Q: What is the target, and where does the binder sit?

A: It is a HEPN domain-containing protein from a bacterial candidate phylum, possibly just one domain of it. The binder, a nanobody, sits against a helical surface that mixes nonpolar and charged side chains. All structures and binding effects here are predictions from modelled interfaces, not measurements.

Q: These are the sequences, each numbered sequentially rather than by an antibody scheme.

Target: MNDTQLKLASISMDLKRVALSYYRNSNATAQTFSKEALKRSNEINIKSLKPYLAKILANLKTILNQKDKLKVAEDALMYSTILQNSVTSSEEKTDL

Starting nanobody: QVQLQESGGGLVQAGGSLRLSCAASGTFDYFILMGWYRQAPGKEREFVAAIDRDGNAIYADSVKGRFTISRDNAKNTVYLQMNSLKPEDTAVYYCAVTAISRFYGSFYEYWGQGTQVTVSS

In silico complex, binder last:
């Protein structure tokens, strides 16, 4: 897994934790993972990404700053899932 | 317990159309995310499309403009309308959904068994 894929996987994990934390009313934890996701996304060369992935990263701050935290959770989970599958497909995971 | 039933696959000539359906049944609260992935023989599984509860969709670049994802929340069914099909669209298409469990704050991902789409030239 290359450096960009590692960063995408890390962002995916942070976003899943954002979603879970907001659903559990753990707002401080959600904000911590939101900050980590944004920090990591700023370290990625967007031009190295497929356009749909670049769009996801470009919109990340917008969806994380929404007023409705349940909507934040849903959008974060959607982005997390898409990012995770973009990395696992490239790695050819062994399914058991 | 969620079961997914995919349908609508088959053999079609290039330039043709197919509509995939994936109906969810069983015990569940609601689905946050519904989507489609595909895998051709000898290739990596790839993202096709996903749709949230409000109808906002994201598409892979290779299918944007040709495929349309939609969902019927009352039927817990997601659809993929595939137009202008190309031989490179040949793959097994998998439905995937993310549901909230009755235990609140827990997410569960479910995958269909896949339906074959074959596009002849």
């Amino acid at each position: 897994m290359n450096d960009t894929q590692l960063k995408l996987a890390s962002i995916s994990m942070d976003l899943k934790r954002v979603a879970l934390s907001y659903y559990r009313n753990s707002n401080a934890t959600a904000q911590t993972f939101s900050k980590e996701a944004l920090k990591r996304s700023n370290e990625i060369n967007i031009k190295s990404l497929k356009p749909y992935l670049a769009k996801i990263l470009a919109n990340l701050k917008t969806i994380l700053n929404q007023k409705d935290k349940l909507k934040v959770a849903e959008d974060a989970l959607m982005y997390s899932t898409i990012l995770q599958n973009s990395v696992t497909s490239s790695e050819e995971k062994t399914d058991l | 317990q969620v079961q997914l039933q995919e349908s609508g696959g088959g053999l079609v000539q290039a330039g043709g159309s197919l509509r995939l359906s994936c109906a969810a049944s069983g015990t569940f609260d609601y689905f946050i995310l519904m989507g489609w992935y595909r895998q051709a023989p000898g290739k990596e599984r790839e993202f096709v499309a996903a749709i949230d509860r409000d109808g906002n969709a994201i598409y892979a670049d290779s299918v944007k403009g040709r495929f349309t994802i939609s969902r019927d929340n009352a039927k817990n069914t997601v659809y993929l309308q595939m137009n202008s099909l190309k031989p490179e669209d040949t793959a097994v298409y998998y439905c995937a959904v993310t549901a909230i469990s009755r235990f609140y704050g827990s997410f569960y991902e479910y995958w269909g068994q896949g339906t074959q789409v074959t596009v002849s030239s």

How do they meet?

A: CDR1 and CDR3 cover the target's L20, Y23, L77, M78 and T81. CDR2 faces its charged K71, E74 and D75, while the framework reaches its Y52, I82 and N85. Each round mutates the best design so far and is compared with it.

Q: What does R53H do in the nanobody's CDR2?

A: It is predicted to weaken binding. R53 forms a salt bridge with the target's E74, whereas histidine, shorter and mostly uncharged, finds no lasting partner. That loss is the likely cost, and arginine stays.

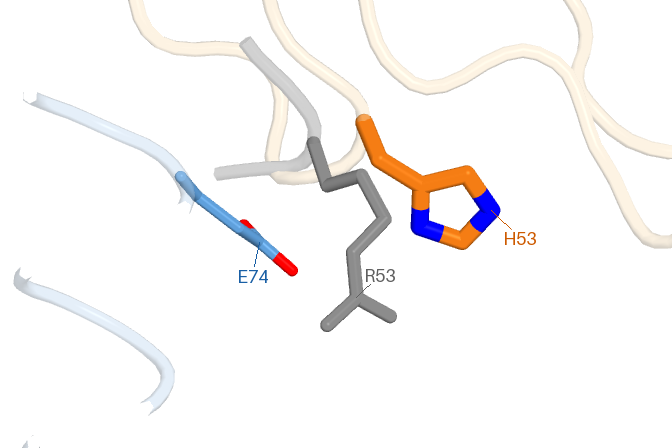
R53H beside the target's E74, with the old side chain gray, the new one orange and target residues blue. Only one of the repeated predictions is pictured each time, with dashes for its possible hydrogen bonds; the text goes by what most predictions agree on, which may be fewer bonds.

Q: And D54S, next door?

A: It is predicted to be neutral. The nanobody's D54 has a salt bridge with the target's K71, which serine only grazes. This bridge seems to be worth little overall, but the mutation is not kept.

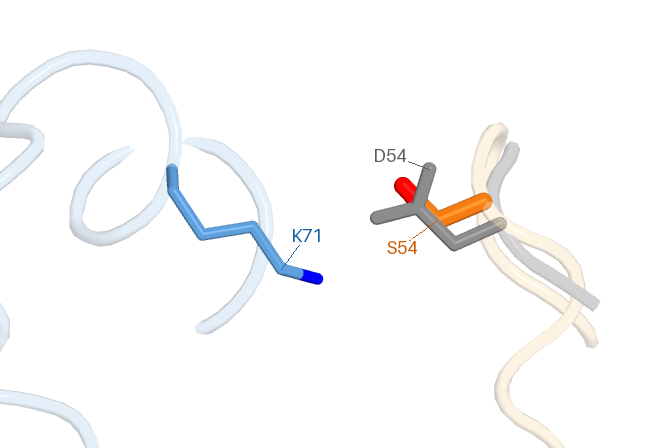
D54S with the target's K71.

Q: What about S106D and F107V in CDR3?

A: Computed binding goes up, and both are carried forward. F107 spreads across the target's A19, L20, Y23 and L77, while the smaller valine keeps only L77. Position 106 skims the target's R24 either way, and the nanobody's E109 gains a hydrogen bond to the target's N85. The loop may settle better without the bulky ring, though neither mutation can be credited alone.

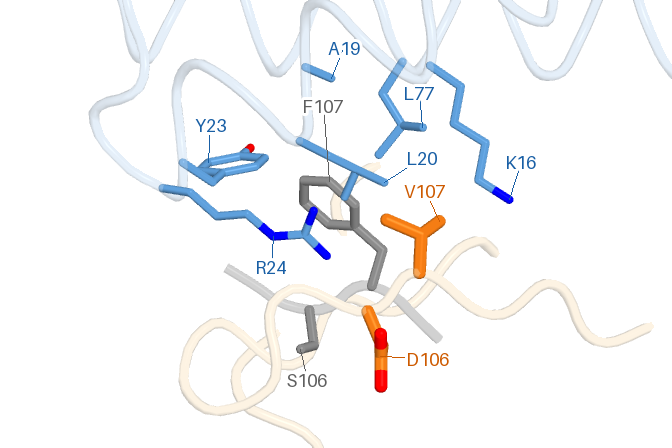
S106D and F107V near the target's K16, A19, L20, Y23, R24 and L77.

Q: How do Y30R, I32S, N56R and I100V fare together?

A: The combination ranks worse and is dropped. In CDR1, R30 finds no stable partner, and S32 gives up isoleucine's packing against the target's E74 and L77. In CDR2, R56 pairs with the target's D75 but approaches its positive K71. CDR3 keeps its contact with the target's Y23 through V100 and gains a bridge from D106 to the target's K16. Lost packing and repulsion may outweigh the new bridges.

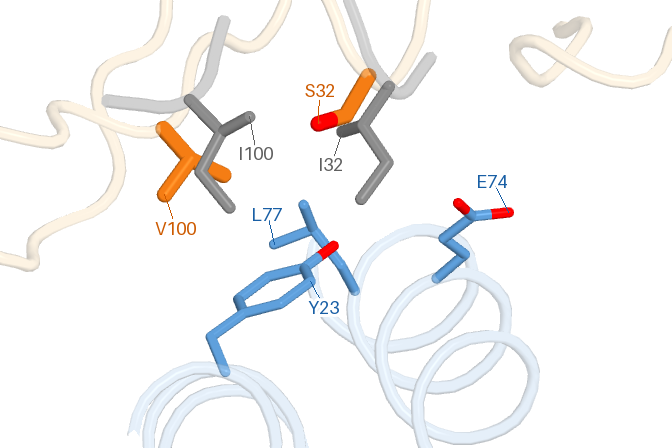
I32S and I100V with the target's Y23, E74 and L77.

Q: What happens with L33N in CDR1?

A: Computed binding hardly moves, so leucine stays. L33 rests against the target's M78 and T81, and asparagine retains only M78. Meanwhile the nanobody's D61 gains a hydrogen bond to the backbone of the target's Y52, and its D54 is no longer close to the target's E74. These shifts may offset the lost packing.

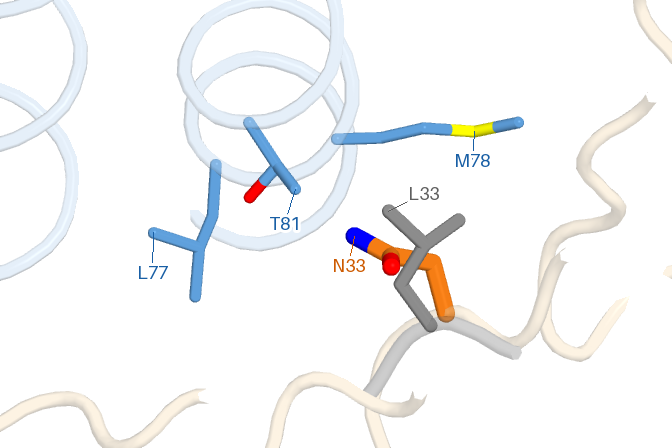
L33N with the target's L77, M78 and T81.

Q: And Y104N in CDR3?

A: It is expected to hurt, and tyrosine is retained. Both side chains merely brush the target's R24, so the contacts do not explain the result.

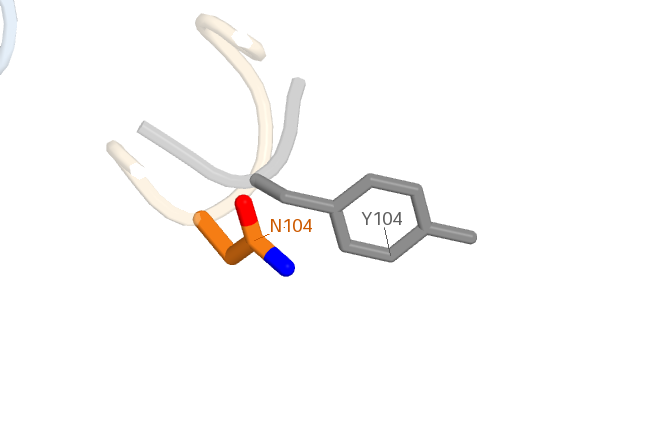
Y104N, with no target residue near enough to be drawn.

Q: What comes of Y30A, R53K, N56D and Y104F?

A: Computed binding falls sharply, and the set is discarded. The nanobody adopts a different pose. K53 pairs with the target's E36 instead of E74 and lies near its like-charged K39, while D56 pairs with its K35. A30 and F104 lose the faint contacts the tyrosines had. Salt bridges elsewhere apparently cannot make up for the original fit.

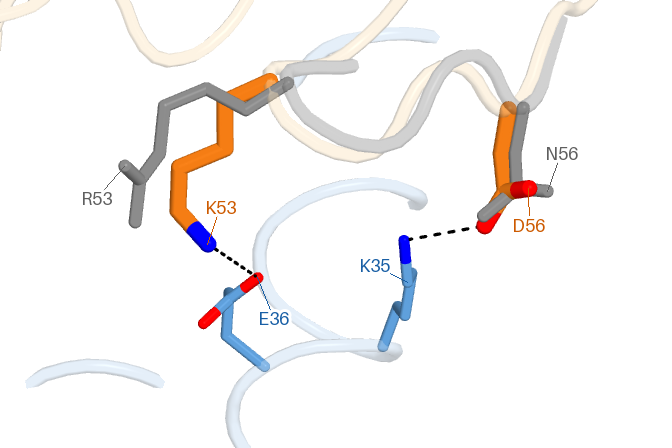
R53K and N56D with the target's K35 and E36, the old binder laid onto the new pose.

Q: What does D54S do now that CDR3 has changed?

A: It ranks about the same and is not adopted. Aspartate bridges to the target's K71 but also sits near its negative E74. Serine gives up both the attraction and the repulsion, which may cancel.

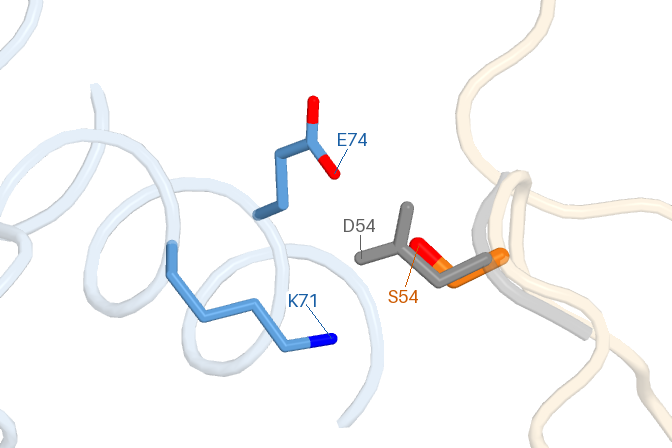
D54S with the target's K71 and E74.

Q: What about Y30R by itself?

A: It is predicted to strengthen binding and joins the best design so far. Tyrosine only grazes the target's Y23 and E74, whereas the long, positive arginine forms a salt bridge with E74. The nanobody's T98 also gains a hydrogen bond to the target's T81, and its D54 is no longer near E74. R30 lacks this bridge in the earlier four-mutation round, so its value probably depends on its neighbours.

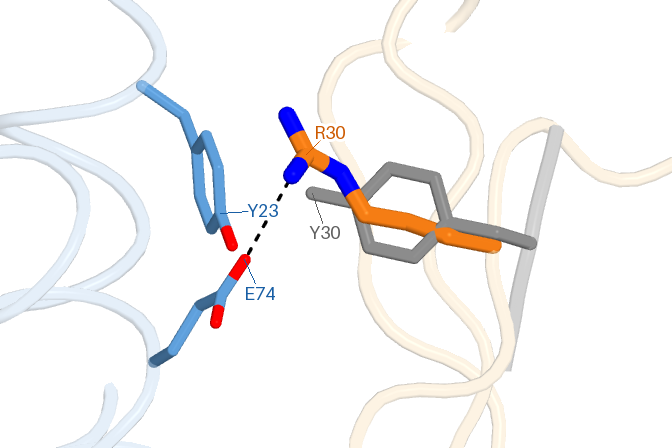
Y30R with the target's Y23 and E74.

Q: The next round combines R30K, I32E, L33K and D106S. What is the result?

A: It is predicted to be strongly deleterious and is set aside. No reliable pose emerges, so the new contacts are unknown. Beforehand, R30 pairs with the target's E74, I32 and L33 cover its L77, M78 and T81, and D106 skims its L20. Putting adjacent charges over that largely nonpolar patch may be costly, but no single mutation can be blamed.

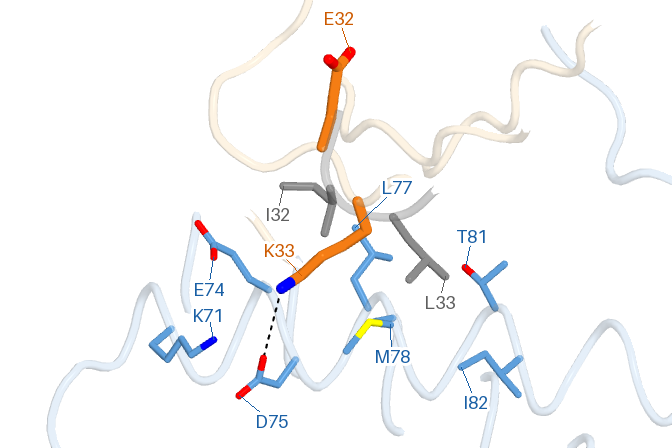
I32E and L33K with the target's K71, E74, D75, L77, M78, T81 and I82.

Q: How about I32L, A50G, I58L and Y110N?

A: Together they are predicted to weaken binding, and none is kept. L32 preserves contact with the target's E74 and L77, and position 110 stays off the interface. In CDR2, glycine loses alanine's light touch on the target's M78 and I82. L58 leaves the target's Y52, M78 and Y79, lying against its K55 and I56. Thinner coverage around M78 is a plausible cause.

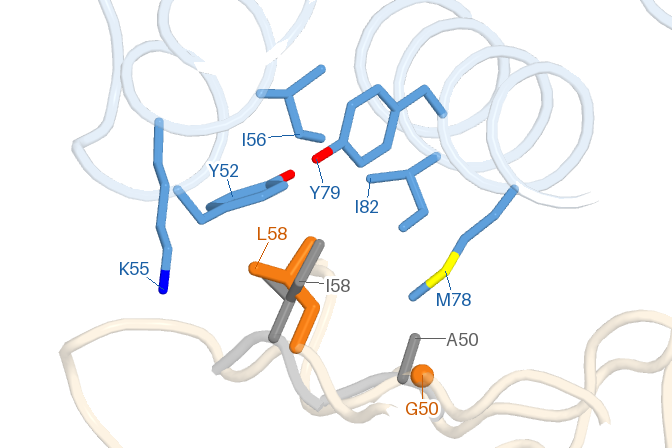
A50G and I58L with the target's Y52, K55, I56, M78, Y79 and I82.

Q: What does D52S do in CDR2?

A: It is expected to help and is carried forward. Aspartate bridges to the target's K71, but it also lies against the nonpolar M78 and near the negative D75. Serine keeps just a light contact with M78. Removing a charge from that setting probably repays the lost bridge, even though the nanobody's D54 now lies near D75.

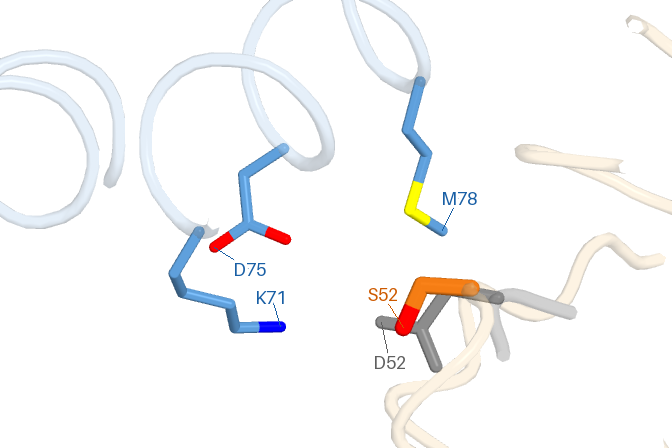
D52S with the target's K71, D75 and M78.

Q: With S52 in place, what does D54S do?

A: The predicted effect is neutral, so aspartate remains. Serine swaps the salt bridge to the target's K71 for a hydrogen bond and avoids repulsion from its D75. The nanobody's D106 and V107 gain contacts with the target's K16, while its T98 and R102 lose theirs with the target's T81 and Y23. The exchanges seem to balance.

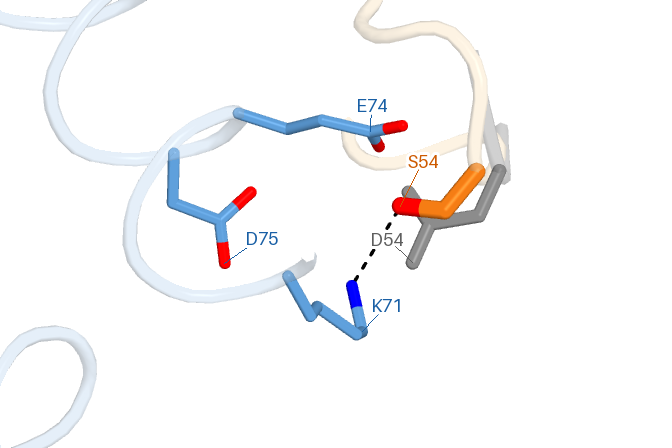
D54S with the target's K71, E74 and D75.

Q: And D54S alongside I32E, L33M and R102S?

A: This design ranks better, and all four are kept. E32 still lies against the target's L77 and adds a hydrogen bond to its Y23, as does the nanobody's R30. M33 preserves packing with the target's M78 and T81, while S102 in CDR3 lets go of Y23. S54 hydrogen-bonds to the target's D75 and makes a backbone hydrogen bond with its E74. The nanobody's A50 settles against the target's M78 and I82, although I58 and T98 lose some packing. A better polar fit may explain the gain, but the credit belongs to the group.

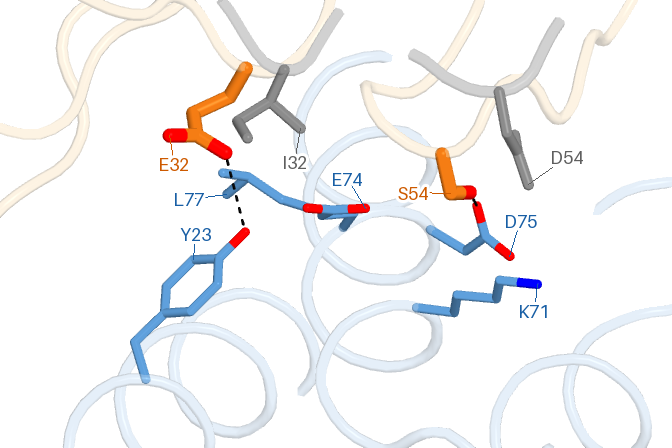
I32E and D54S with the target's Y23, K71, E74, D75 and L77.

Q: What about I58V in CDR2?

A: Computed binding is essentially unchanged, and isoleucine stays. I58 contacts the target's Y79 and I82; valine keeps I82 and trades Y79 for the target's Y52, I56 and M78. The nanobody's Y104 also meets the target's Y23. Either beta-branched side chain seems to suit this nonpolar surface.

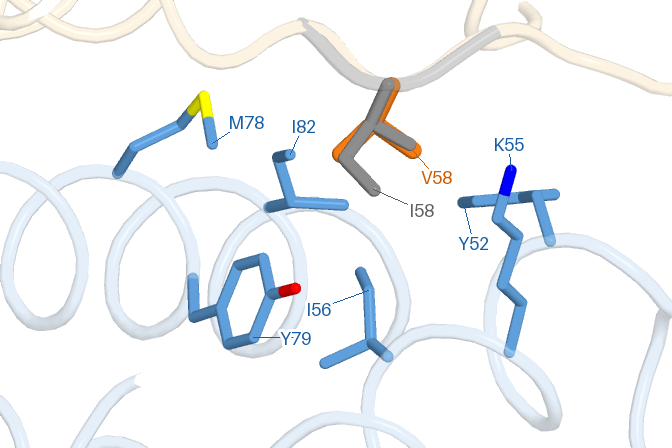
I58V with the target's Y52, K55, I56, M78, Y79 and I82.

Q: How do I51V, S54D, Y59P and V107I fare?

A: They rank far worse and are dropped. D54 regains the bridge to the target's K71 but loses serine's hydrogen bonds and sits near the negative E74 and D75. The nanobody also loses R30's bridge to E74, S52's hydrogen bond to D75 and A50's packing against the target's M78. Positions 51, 59 and 107 keep their contacts, though proline could distort the backbone beside CDR2. Since aspartate and serine rank alike in the single swaps at 54, repulsion alone is a doubtful explanation.

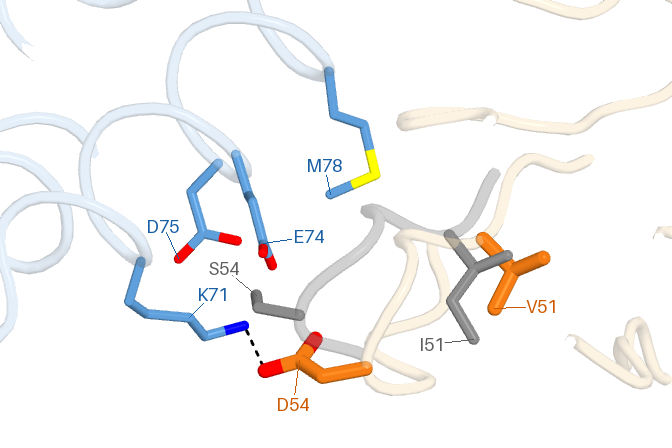
I51V and S54D with the target's K71, E74, D75 and M78.

Q: What happens with E32S and N56R?

A: The pair is predicted to be neutral and is not adopted. S32 hydrogen-bonds to the target's E74, giving up glutamate's contacts with its Y23 and L77. R56 turns asparagine's hydrogen bond with the target's D75 into a salt bridge and reaches its I63, Q66 and M78. However, the nanobody's R30 and S54 lose hydrogen bonds to the target's Y23 and E74, respectively, perhaps offsetting the gains.

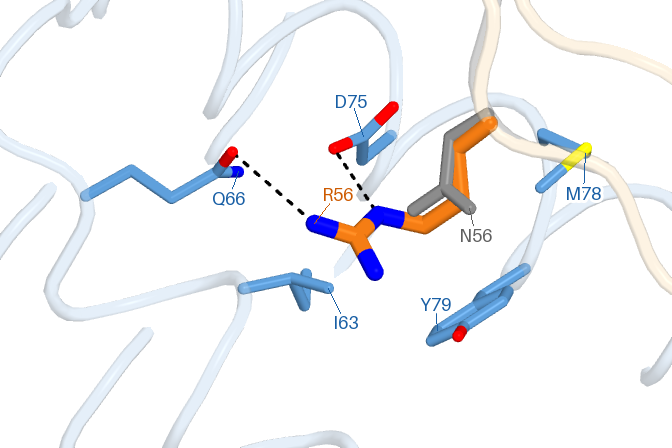
N56R with the target's I63, Q66, D75, M78 and Y79.

Q: And E32S alone?

A: It too ranks about the same, so glutamate stays. Serine again trades the target's Y23 and L77 for a hydrogen bond to E74, with the same losses at the nanobody's R30 and S54. This suggests that position 32 does not need its charge, and that N56R adds little overall in the preceding round.

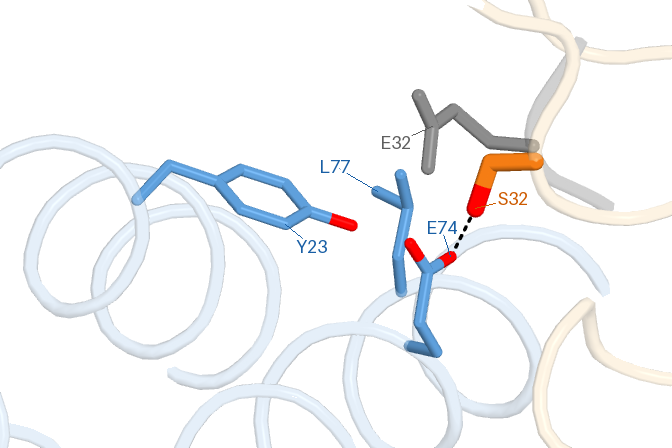
E32S with the target's Y23, E74 and L77.

Q: Which design is best overall?

A: The one from the round combining I32E, L33M, D54S and R102S, which also carries Y30R, D52S, S106D and F107V. It ranks far better than the start, and its interface is predicted with confidence.

Final nanobody: QVQLQESGGGLVQAGGSLRLSCAASGTFDRFEMMGWYRQAPGKEREFVAAISRSGNAIYADSVKGRFTISRDNAKNTVYLQMNSLKPEDTAVYYCAVTAISSFYGDVYEYWGQGTQVTVSS

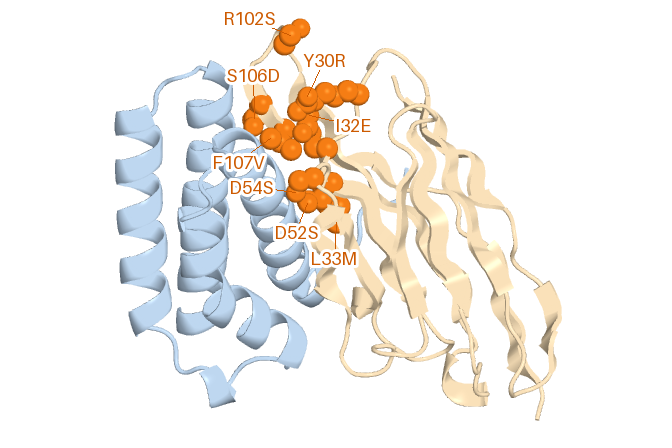
The whole final complex, with the target pale blue, the binder pale orange and side chains that differ from the start as orange spheres.

Q: What does this target want from a binder?

A: The predictions favor nonpolar coverage of the target's L20, L77, M78 and I82, supplied by the nanobody's M33, F47, A50, I58, I100 and V107. Valine serves equally at 58, and positions 32 and 33 tolerate some polar replacements.

Near the target's E74, they favor arginine at nanobody positions 30 and 53. Facing its D75, they favor small, uncharged hydrogen-bonding side chains, most clearly serine at 52, accompanied by S54 and N56. At the edges, the nanobody's Y37 and E109 hydrogen-bond to the target's N85 and its D106 pairs with the target's K16, though none is tested alone.

The predictions argue against aspartate at 52, histidine at 53 and asparagine at 104. Less certainly, they disfavor adjacent charges at 32 and 33, proline at 59 and trimming CDR2's packing around the target's M78. A salt bridge to the target's K71 appears dispensable, especially when it puts an acidic side chain beside E74 or D75.